# Side-chain swaps in an antibody against CutA1

The target is CutA1, a divalent ion tolerance protein from the Microgenomates group. Its site is largely helical, with a short stretch of loop, and is rich in charged side chains.

Target sequence: MVYYLSMDEVSMKPVFINIPCPTKEEAIKLCTGLLEQELCVTTKIYEHVRLMWLEEKKITGDDVVIMTLKTTDINIPKIHRYMAEHHSWGNPCVEVGGIPVSRSSPSSLICVDLV

Starting antibody Fv: VH: EVQLQQSGAELVKPGASVKLSCTASGFTIDLNLIHWVKQRPEQGLEWIGRINSGTDNIKYDPKFQGKATITADTSSNTAYLQLSSLTSEDTAVYYCARIPPDGYWGQGTTLTVSS VL: DIVLTQSQKFMSTSVGDRVSVTCKASQNVNFLLAWYQQKPGQSPKALIYSASIRESGVPDRFTGSGSGTDFTLTISNVQSEDLAEYFCQQHSELPYTFGGGTKLEIK

Structure prediction before any mutation:
Amino acid sequence: MVYYLSMDEVSMKPVFINIPCPTKEEAIKLCTGLLEQELCVTTKIYEHVRLMWLEEKKITGDDVVIMTLKTTDINIPKIHRYMAEHHSWGNPCVEVGGIPVSRSSPSSLICVDLV
Amino acid sequence: EVQLQQSGAELVKPGASVKLSCTASGFTIDLNLIHWVKQRPEQGLEWIGRINSGTDNIKYDPKFQGKATITADTSSNTAYLQLSSLTSEDTAVYYCARIPPDGYWGQGTTLTVSS
Amino acid sequence: DIVLTQSQKFMSTSVGDRVSVTCKASQNVNFLLAWYQQKPGQSPKALIYSASIRESGVPDRFTGSGSGTDFTLTISNVQSEDLAEYFCQQHSELPYTFGGGTKLEIK
């Protein structure tokens, strides 16, 4: 029998948040700030990411840096506000993905061995 | 545009208490931790503590527990440092600060404790 | 508590010179070290964080280097406005701690 955590049982849920940045330097600055402001527990920075989309029948794109945060869902509104204050684009795309809770304690961010 | 405006100089008697203020503009204190630092010429810079007013989480250097009380009012975007049972050792300049990235220090408040 | 030692309390230099201010931590702080400048009568100004990253608006002549326990702030092409006291600060663990400072004088 597999037990699933209900919405009623969990006070906070771990999430991944992906945010594009124009440069590695900005991504490092934003990640450092988020950690210092205690808005996330780990960050990763992916460089050399080709973002691509269709625009009026033409494939277009941009080269970006992606910052990935591990945090909890209670911080999502604060992270939106932090990006509005500090991200050079003012209102970047903020992509939120859930992390399934493993059989270990949900109070730890399971993929992160936090001190 | 970023500012931390601190309250004016204080001259107080030993044994009294004082409450210093620090008002932020250009950023919000519920997203940006406010730190307090004591400076004396012979002892240099000493970190007192910081407040996360977004979570109401406060941390002190153990040396200042019982001496310092840090509070905040998010509606006025103002942090406070209260110092109790004042002695000549409390004579100093007190700064509020946001630490890097985008670090900024208030202008400082001079506290003189004179018998 | 992590103790930060700035062994040089005073340094004297001339405009155009290169100077290095050192900071040694009592234990590993990885790269989590900041540098501050405090000019006479002013509040501290952040220069460097994470050992080597300049704050916005800080001139390129200020560079930070090091990791672990040994850190250096290098000022190339010293200018007269660089007359200040320079402090290191670790931001690795609470309580945050500061170095004792290095006063730079310009001849």

All structures and changes in binding described here are computed predictions, not measurements. H: and L: mark the antibody's heavy and light chains, and target residues have no prefix. Numbering is sequential along each chain.

At the start, CDR-H1 meets Gln37, Glu38, Lys78, Arg81 and Glu85. CDR-H2 also reaches Glu38, CDR-H3 lies against Lys29, and CDR-L3 hydrogen-bonds to Glu36. Each round makes one swap in the incumbent, the best design so far.

## Round 1

What does H:P100G do in CDR-H3?

Result: Predicted affinity is about the same, and the incumbent stays. H:Pro100 only grazes Glu36, and glycine makes no lasting contact, so there seems to be little to lose. Elsewhere, some contacts form and others disappear.

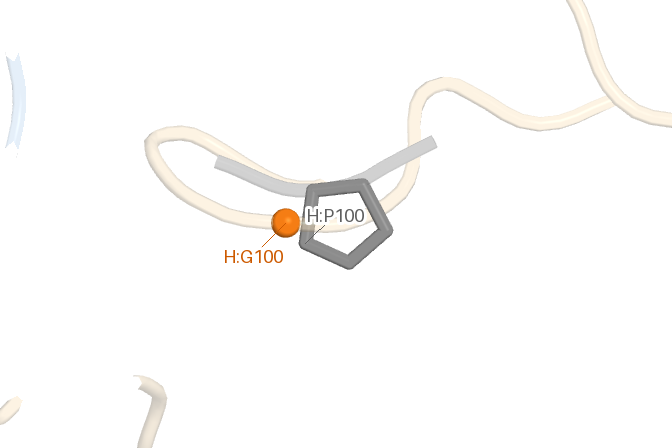
H:P100G has no target residue near enough to draw; close-ups show old side chains in gray, new ones in orange and target residues in blue. These views use one predicted model apiece and draw its polar contacts as dashes; the description keeps to bonds found in a majority of the models.

## Round 2

How does H:L33W fare in CDR-H1?

Result: Predicted affinity is far lower. H:Leu33 rests against Gln37 and Glu38 and makes a backbone hydrogen bond to Gln37. The tryptophan variant cannot be placed reliably, perhaps because its ring is too large for this spot.

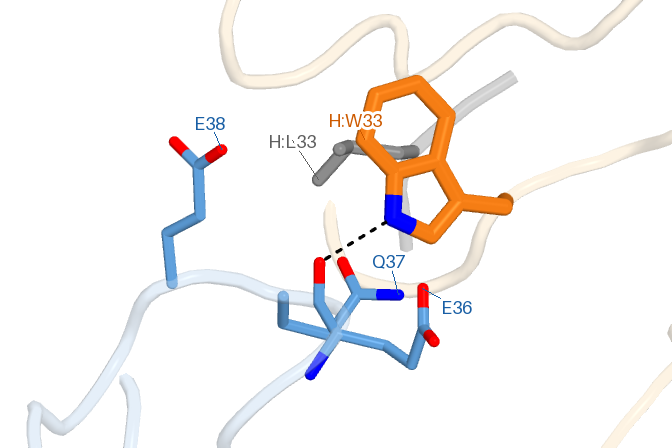
H:L33W with target residues Glu36, Gln37 and Glu38.

## Round 3

What follows from L:Y96L in CDR-L3?

Result: Predicted affinity hardly moves, and tyrosine stays. L:Tyr96 hydrogen-bonds to Glu36, whereas leucine has no stable contact. That bond appears dispensable in this design.

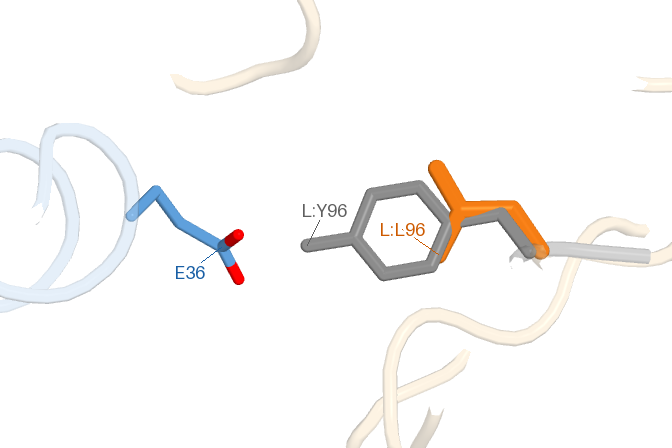
L:Y96L beside the target's Glu36.

## Round 4

Back in CDR-H3, what does H:P100F do?

Result: Predicted affinity increases, and the swap is carried forward. Where proline only brushes Glu36, phenylalanine lies against both Thr32 and Glu36, plausibly covering surface that proline and glycine cannot reach.

The wider interface shifts too. H:Asn32 gains hydrogen bonds to Gln37 and His86, and H:Thr28 a backbone bond to Glu85, while H:Leu33, H:Arg50 and H:Asn52 lose their contacts with Glu38.

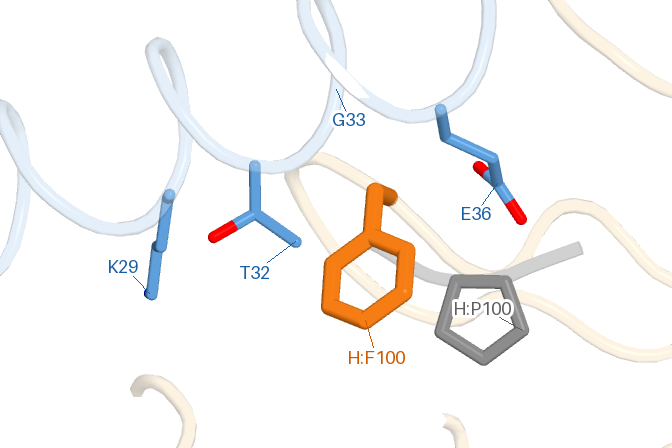
H:P100F among the target's Lys29, Thr32, Gly33 and Glu36.

## Round 5

How does H:D102V, in the same loop, compare with the incumbent?

Result: Predicted affinity is lower. H:Asp102 forms a salt bridge with Lys29. Valine still touches the lysine but cannot pair with its charge, which is the likely cost. A hydrogen bond from L:Ser56 to Lys29 also goes.

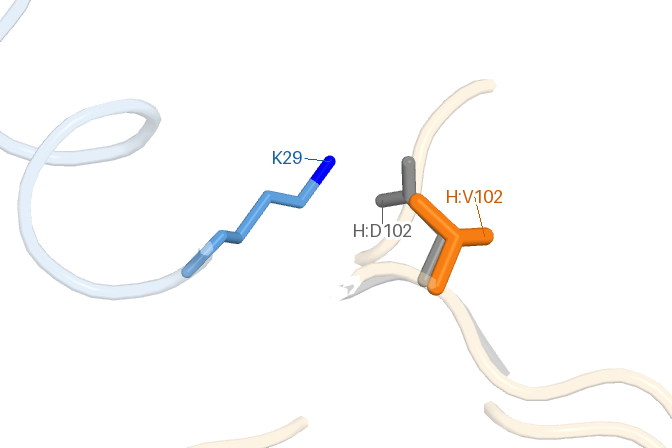
H:D102V next to the target's Lys29.

## Round 6

What happens next door with H:P101L?

Result: Predicted affinity decreases. H:Pro101 sits against Lys29 and His86, and leucine keeps only Lys29. The L:Ser56 bond is lost again, while H:Asn52 and H:Thr55 gain bonds to Glu38. Proline's compact ring and restricted backbone may fit this surface better.

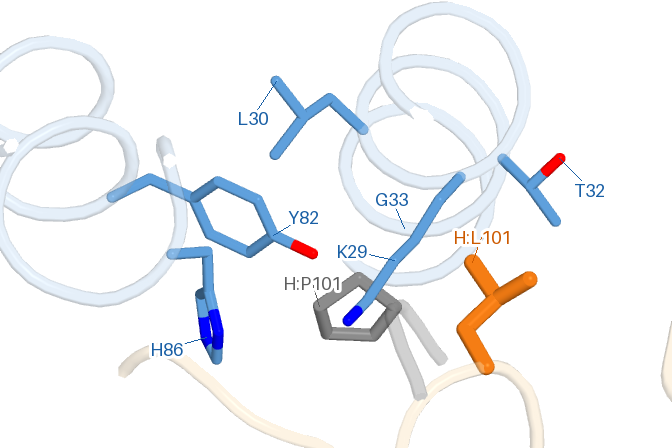
H:P101L with target residues including Lys29, Tyr82 and His86.

## Round 7

What is the effect of H:L33A in CDR-H1?

Result: Predicted affinity is higher, making this the incumbent. Leucine here contacts Glu36 and Gln37; alanine keeps the Glu36 contact and makes a backbone hydrogen bond to Gln37. H:Asn57 gains a bond to Glu38, though L:Ser56 loses its bond to Lys29. Together with the tryptophan result, this suggests that a small side chain lets the backbone settle against the target.

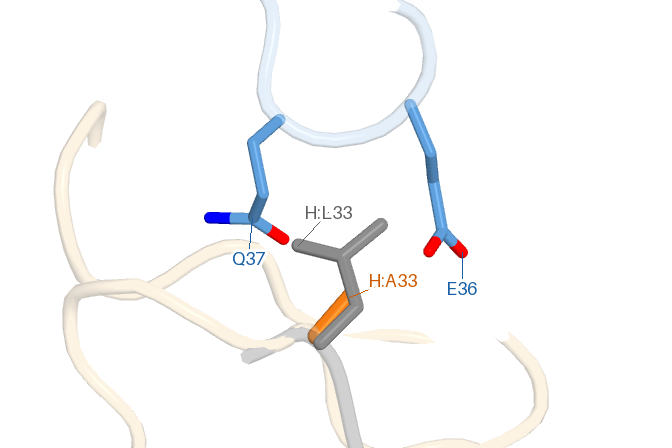
H:L33A beside the target's Glu36 and Gln37.

## Round 8

How does the design respond to H:N57Y in CDR-H2?

Result: Predicted affinity decreases. The hydrogen bond from H:Asn57 to Glu38 gives way to simple packing by tyrosine. A carboxylate is probably better served by a well-placed amide donor than by a ring.

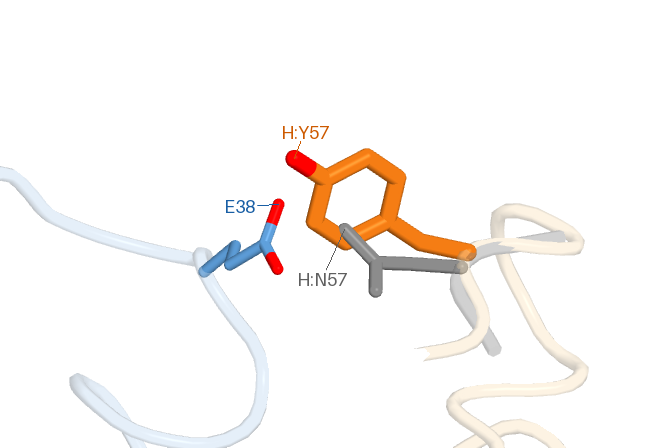
H:N57Y with the target's Glu38.

## Round 9

What does H:L31K do in CDR-H1?

Result: Predicted affinity is much lower. H:Leu31 nestles against Lys78, Arg81 and Tyr82, whose hydrocarbon portions offer nonpolar surface. The lysine variant yields no dependable structure, but repulsion from Lys78 and Arg81 is a reasonable guess.

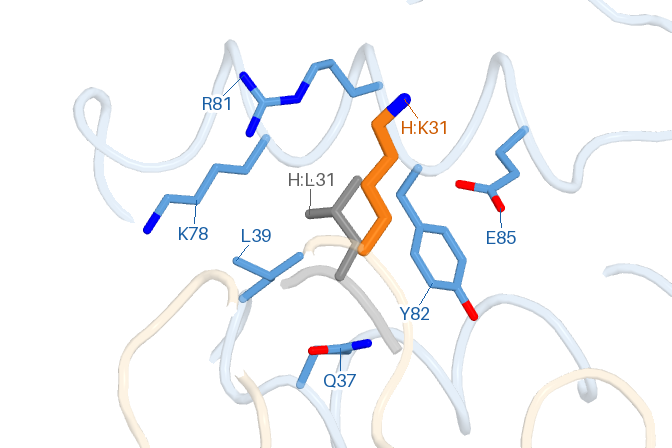
H:L31K with target residues including Lys78, Arg81 and Tyr82.

## Round 10

How does H:P101E fare in CDR-H3?

Result: Predicted affinity decreases sharply. Proline now touches Lys29, Tyr82 and His86. Glutamate keeps these, adds Leu30 and hydrogen-bonds to Tyr82, so the contacts alone do not explain the loss. Burying a charge may be costly, and, as with leucine, the loop loses proline's constraint.

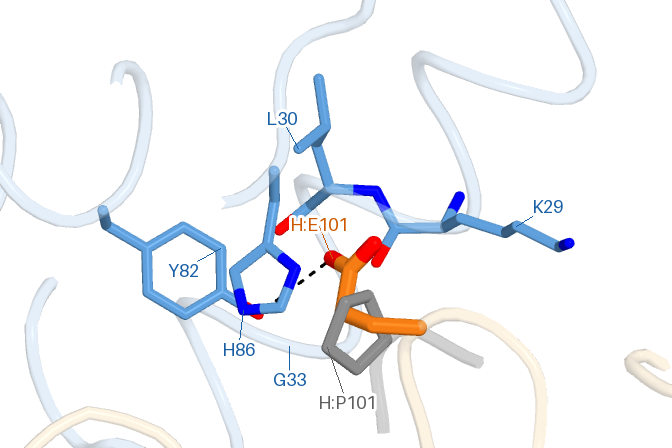
H:P101E among the target's Lys29, Leu30, Gly33, Tyr82 and His86.

## Round 11

What comes of L:S50W in CDR-L2?

Result: Predicted affinity is essentially unchanged, so serine stays. L:Ser50 scarcely reaches Ile28, while tryptophan leans on it, and H:Asn52 gains a bond to the Glu36 backbone. Extra nonpolar contact here seems to offer little net benefit.

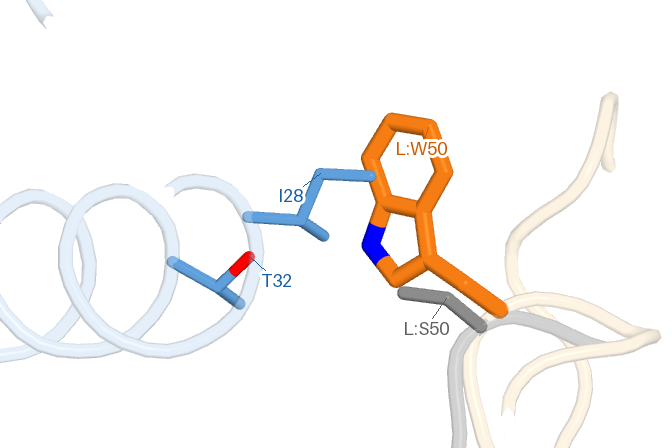
L:S50W near the target's Ile28 and Thr32.

## Round 12

What about L:L94Y in CDR-L3?

Result: Predicted affinity increases, and the swap joins the incumbent. Leucine makes no persistent contact, but tyrosine hydrogen-bonds to Glu36. L:Tyr96 also gains a bond and packing there, while H:His35 loses its bond to that glutamate. Tyrosine's reach and hydroxyl probably give the carboxylate a better arrangement of donors.

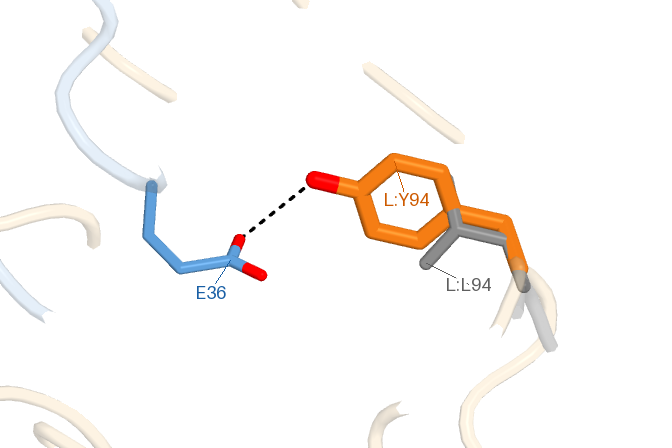
L:L94Y beside the target's Glu36.

## Round 13

What does H:N52D do in CDR-H2?

Result: Predicted affinity is far lower. H:Asn52 hydrogen-bonds to Glu38 and to both the backbone and side chain of Gln37. Aspartate keeps only the bond to the Gln37 side chain. H:Asp30 and H:Asn32 also lose backbone bonds to Gln37, and H:Thr55 its bond to Glu38. Replacing a donor with a negative charge beside Glu38 likely unsettles this network.

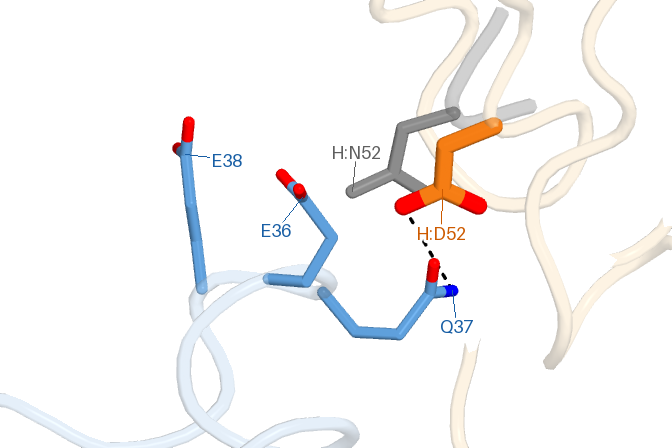
H:N52D with the target's Glu36, Gln37 and Glu38.

## Round 14

How does H:R98Y, at the base of CDR-H3, compare?

Result: Predicted affinity decreases greatly. Both residues only skim His86, and L:Tyr96 loses its packing against Glu36, which hardly accounts for so large a change. Arginine may support the loop's shape.

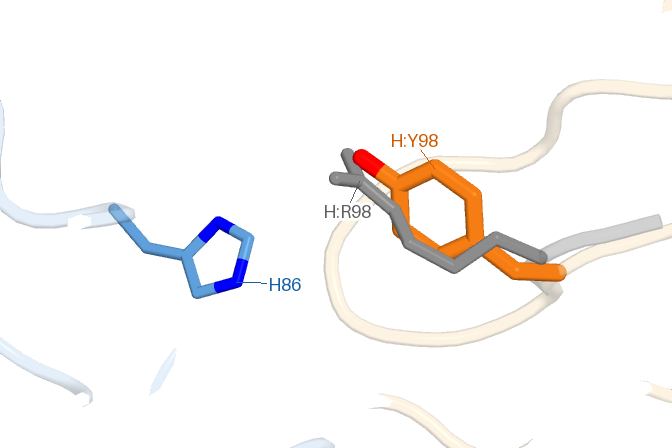
H:R98Y near the target's His86.

## Round 15

What is the effect of L:H91F in CDR-L3?

Result: Predicted affinity holds about level, and histidine is retained. In this incumbent L:His91 has only a glancing contact with Glu36, so its loss with phenylalanine apparently matters little.

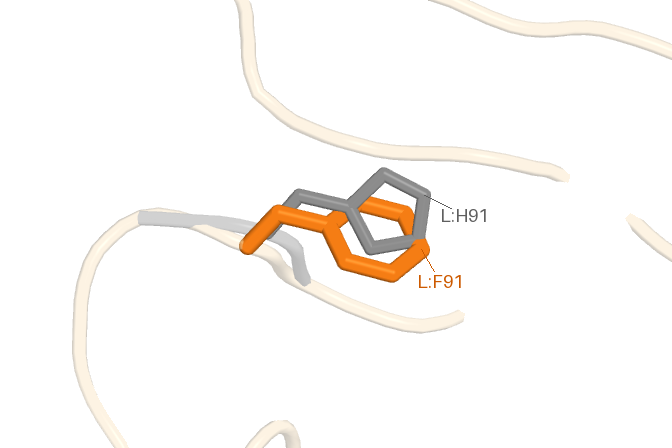
L:H91F, with no target residue close enough to show.

## Round 16

What happens with H:N52Y in CDR-H2?

Result: Predicted affinity is much lower. Tyrosine keeps the bond to the Gln37 backbone, bonds to Glu36 and presses against both residues, but gives up asparagine's bonds to the Gln37 and Glu38 side chains. H:Thr55 and H:Asn57 lose contacts with Glu38, and a backbone bond to Gln37 shifts from H:Asp30 to H:Leu31. As with aspartate, a disturbed polar network is the probable cause.

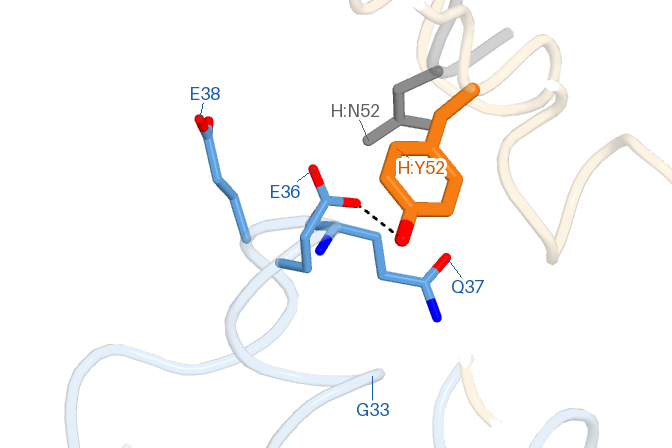
H:N52Y among the target's Gly33, Glu36, Gln37 and Glu38.

## Round 17

How does H:L31F fare in CDR-H1?

Result: Predicted affinity decreases steeply. Like leucine, phenylalanine contacts Lys78, Arg81 and Tyr82. However, hydrogen bonds vanish between H:Asn32 and Gln37, H:Gly54 and Lys78, and H:Thr55 and Glu38, while H:Ala33 and H:His35 gain contacts with Glu36. The ring may displace the neighbouring loops. Given the lysine result, both shape and nonpolar character seem to matter here.

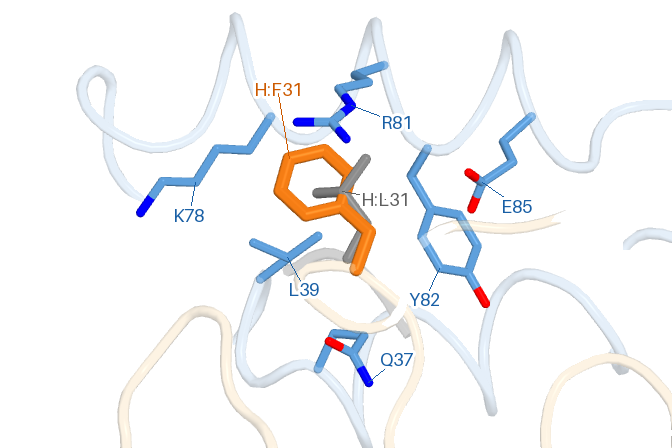
H:L31F with target residues including Gln37, Lys78, Arg81 and Tyr82.

## The final design

The best design combines H:P100F, H:L33A and L:L94Y. Its predicted affinity is far higher than that of the starting antibody, and its interface is modelled with confidence.

Final sequence: VH: EVQLQQSGAELVKPGASVKLSCTASGFTIDLNAIHWVKQRPEQGLEWIGRINSGTDNIKYDPKFQGKATITADTSSNTAYLQLSSLTSEDTAVYYCARIFPDGYWGQGTTLTVSS VL: DIVLTQSQKFMSTSVGDRVSVTCKASQNVNFLLAWYQQKPGQSPKALIYSASIRESGVPDRFTGSGSGTDFTLTISNVQSEDLAEYFCQQHSEYPYTFGGGTKLEIK

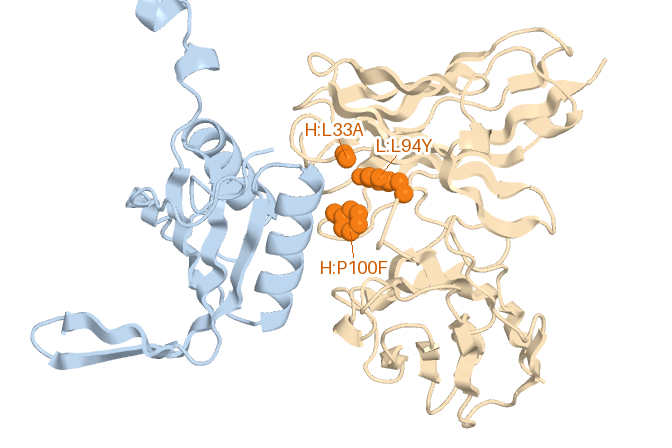
The final complex, with the target pale blue, the binder pale orange and side chains that differ from the start as orange spheres.

## What this target wants

Around Lys29, Thr32 and Glu36, the predictions favor an aromatic ring at H:100, proline at H:101 and an acidic partner for Lys29 at H:102. Against Lys78, Arg81 and Tyr82 they favor leucine at H:31, flanked by H:Thr28, H:Asp30 and H:Asn32, whose polar contacts remain untested by swaps.

From Glu36 to Glu38, they favor a small residue at H:33 and neutral hydrogen-bond donors: asparagine at H:52 and H:57, and tyrosine at L:94. The swaps tried at L:50, L:91 and L:96 make little difference.

The predictions argue against large rings at H:31, H:33, H:52 and H:57, against placing a charge beside a like charge on the target, and against exchanging H:Arg98 for tyrosine, even though that arginine hardly meets the target.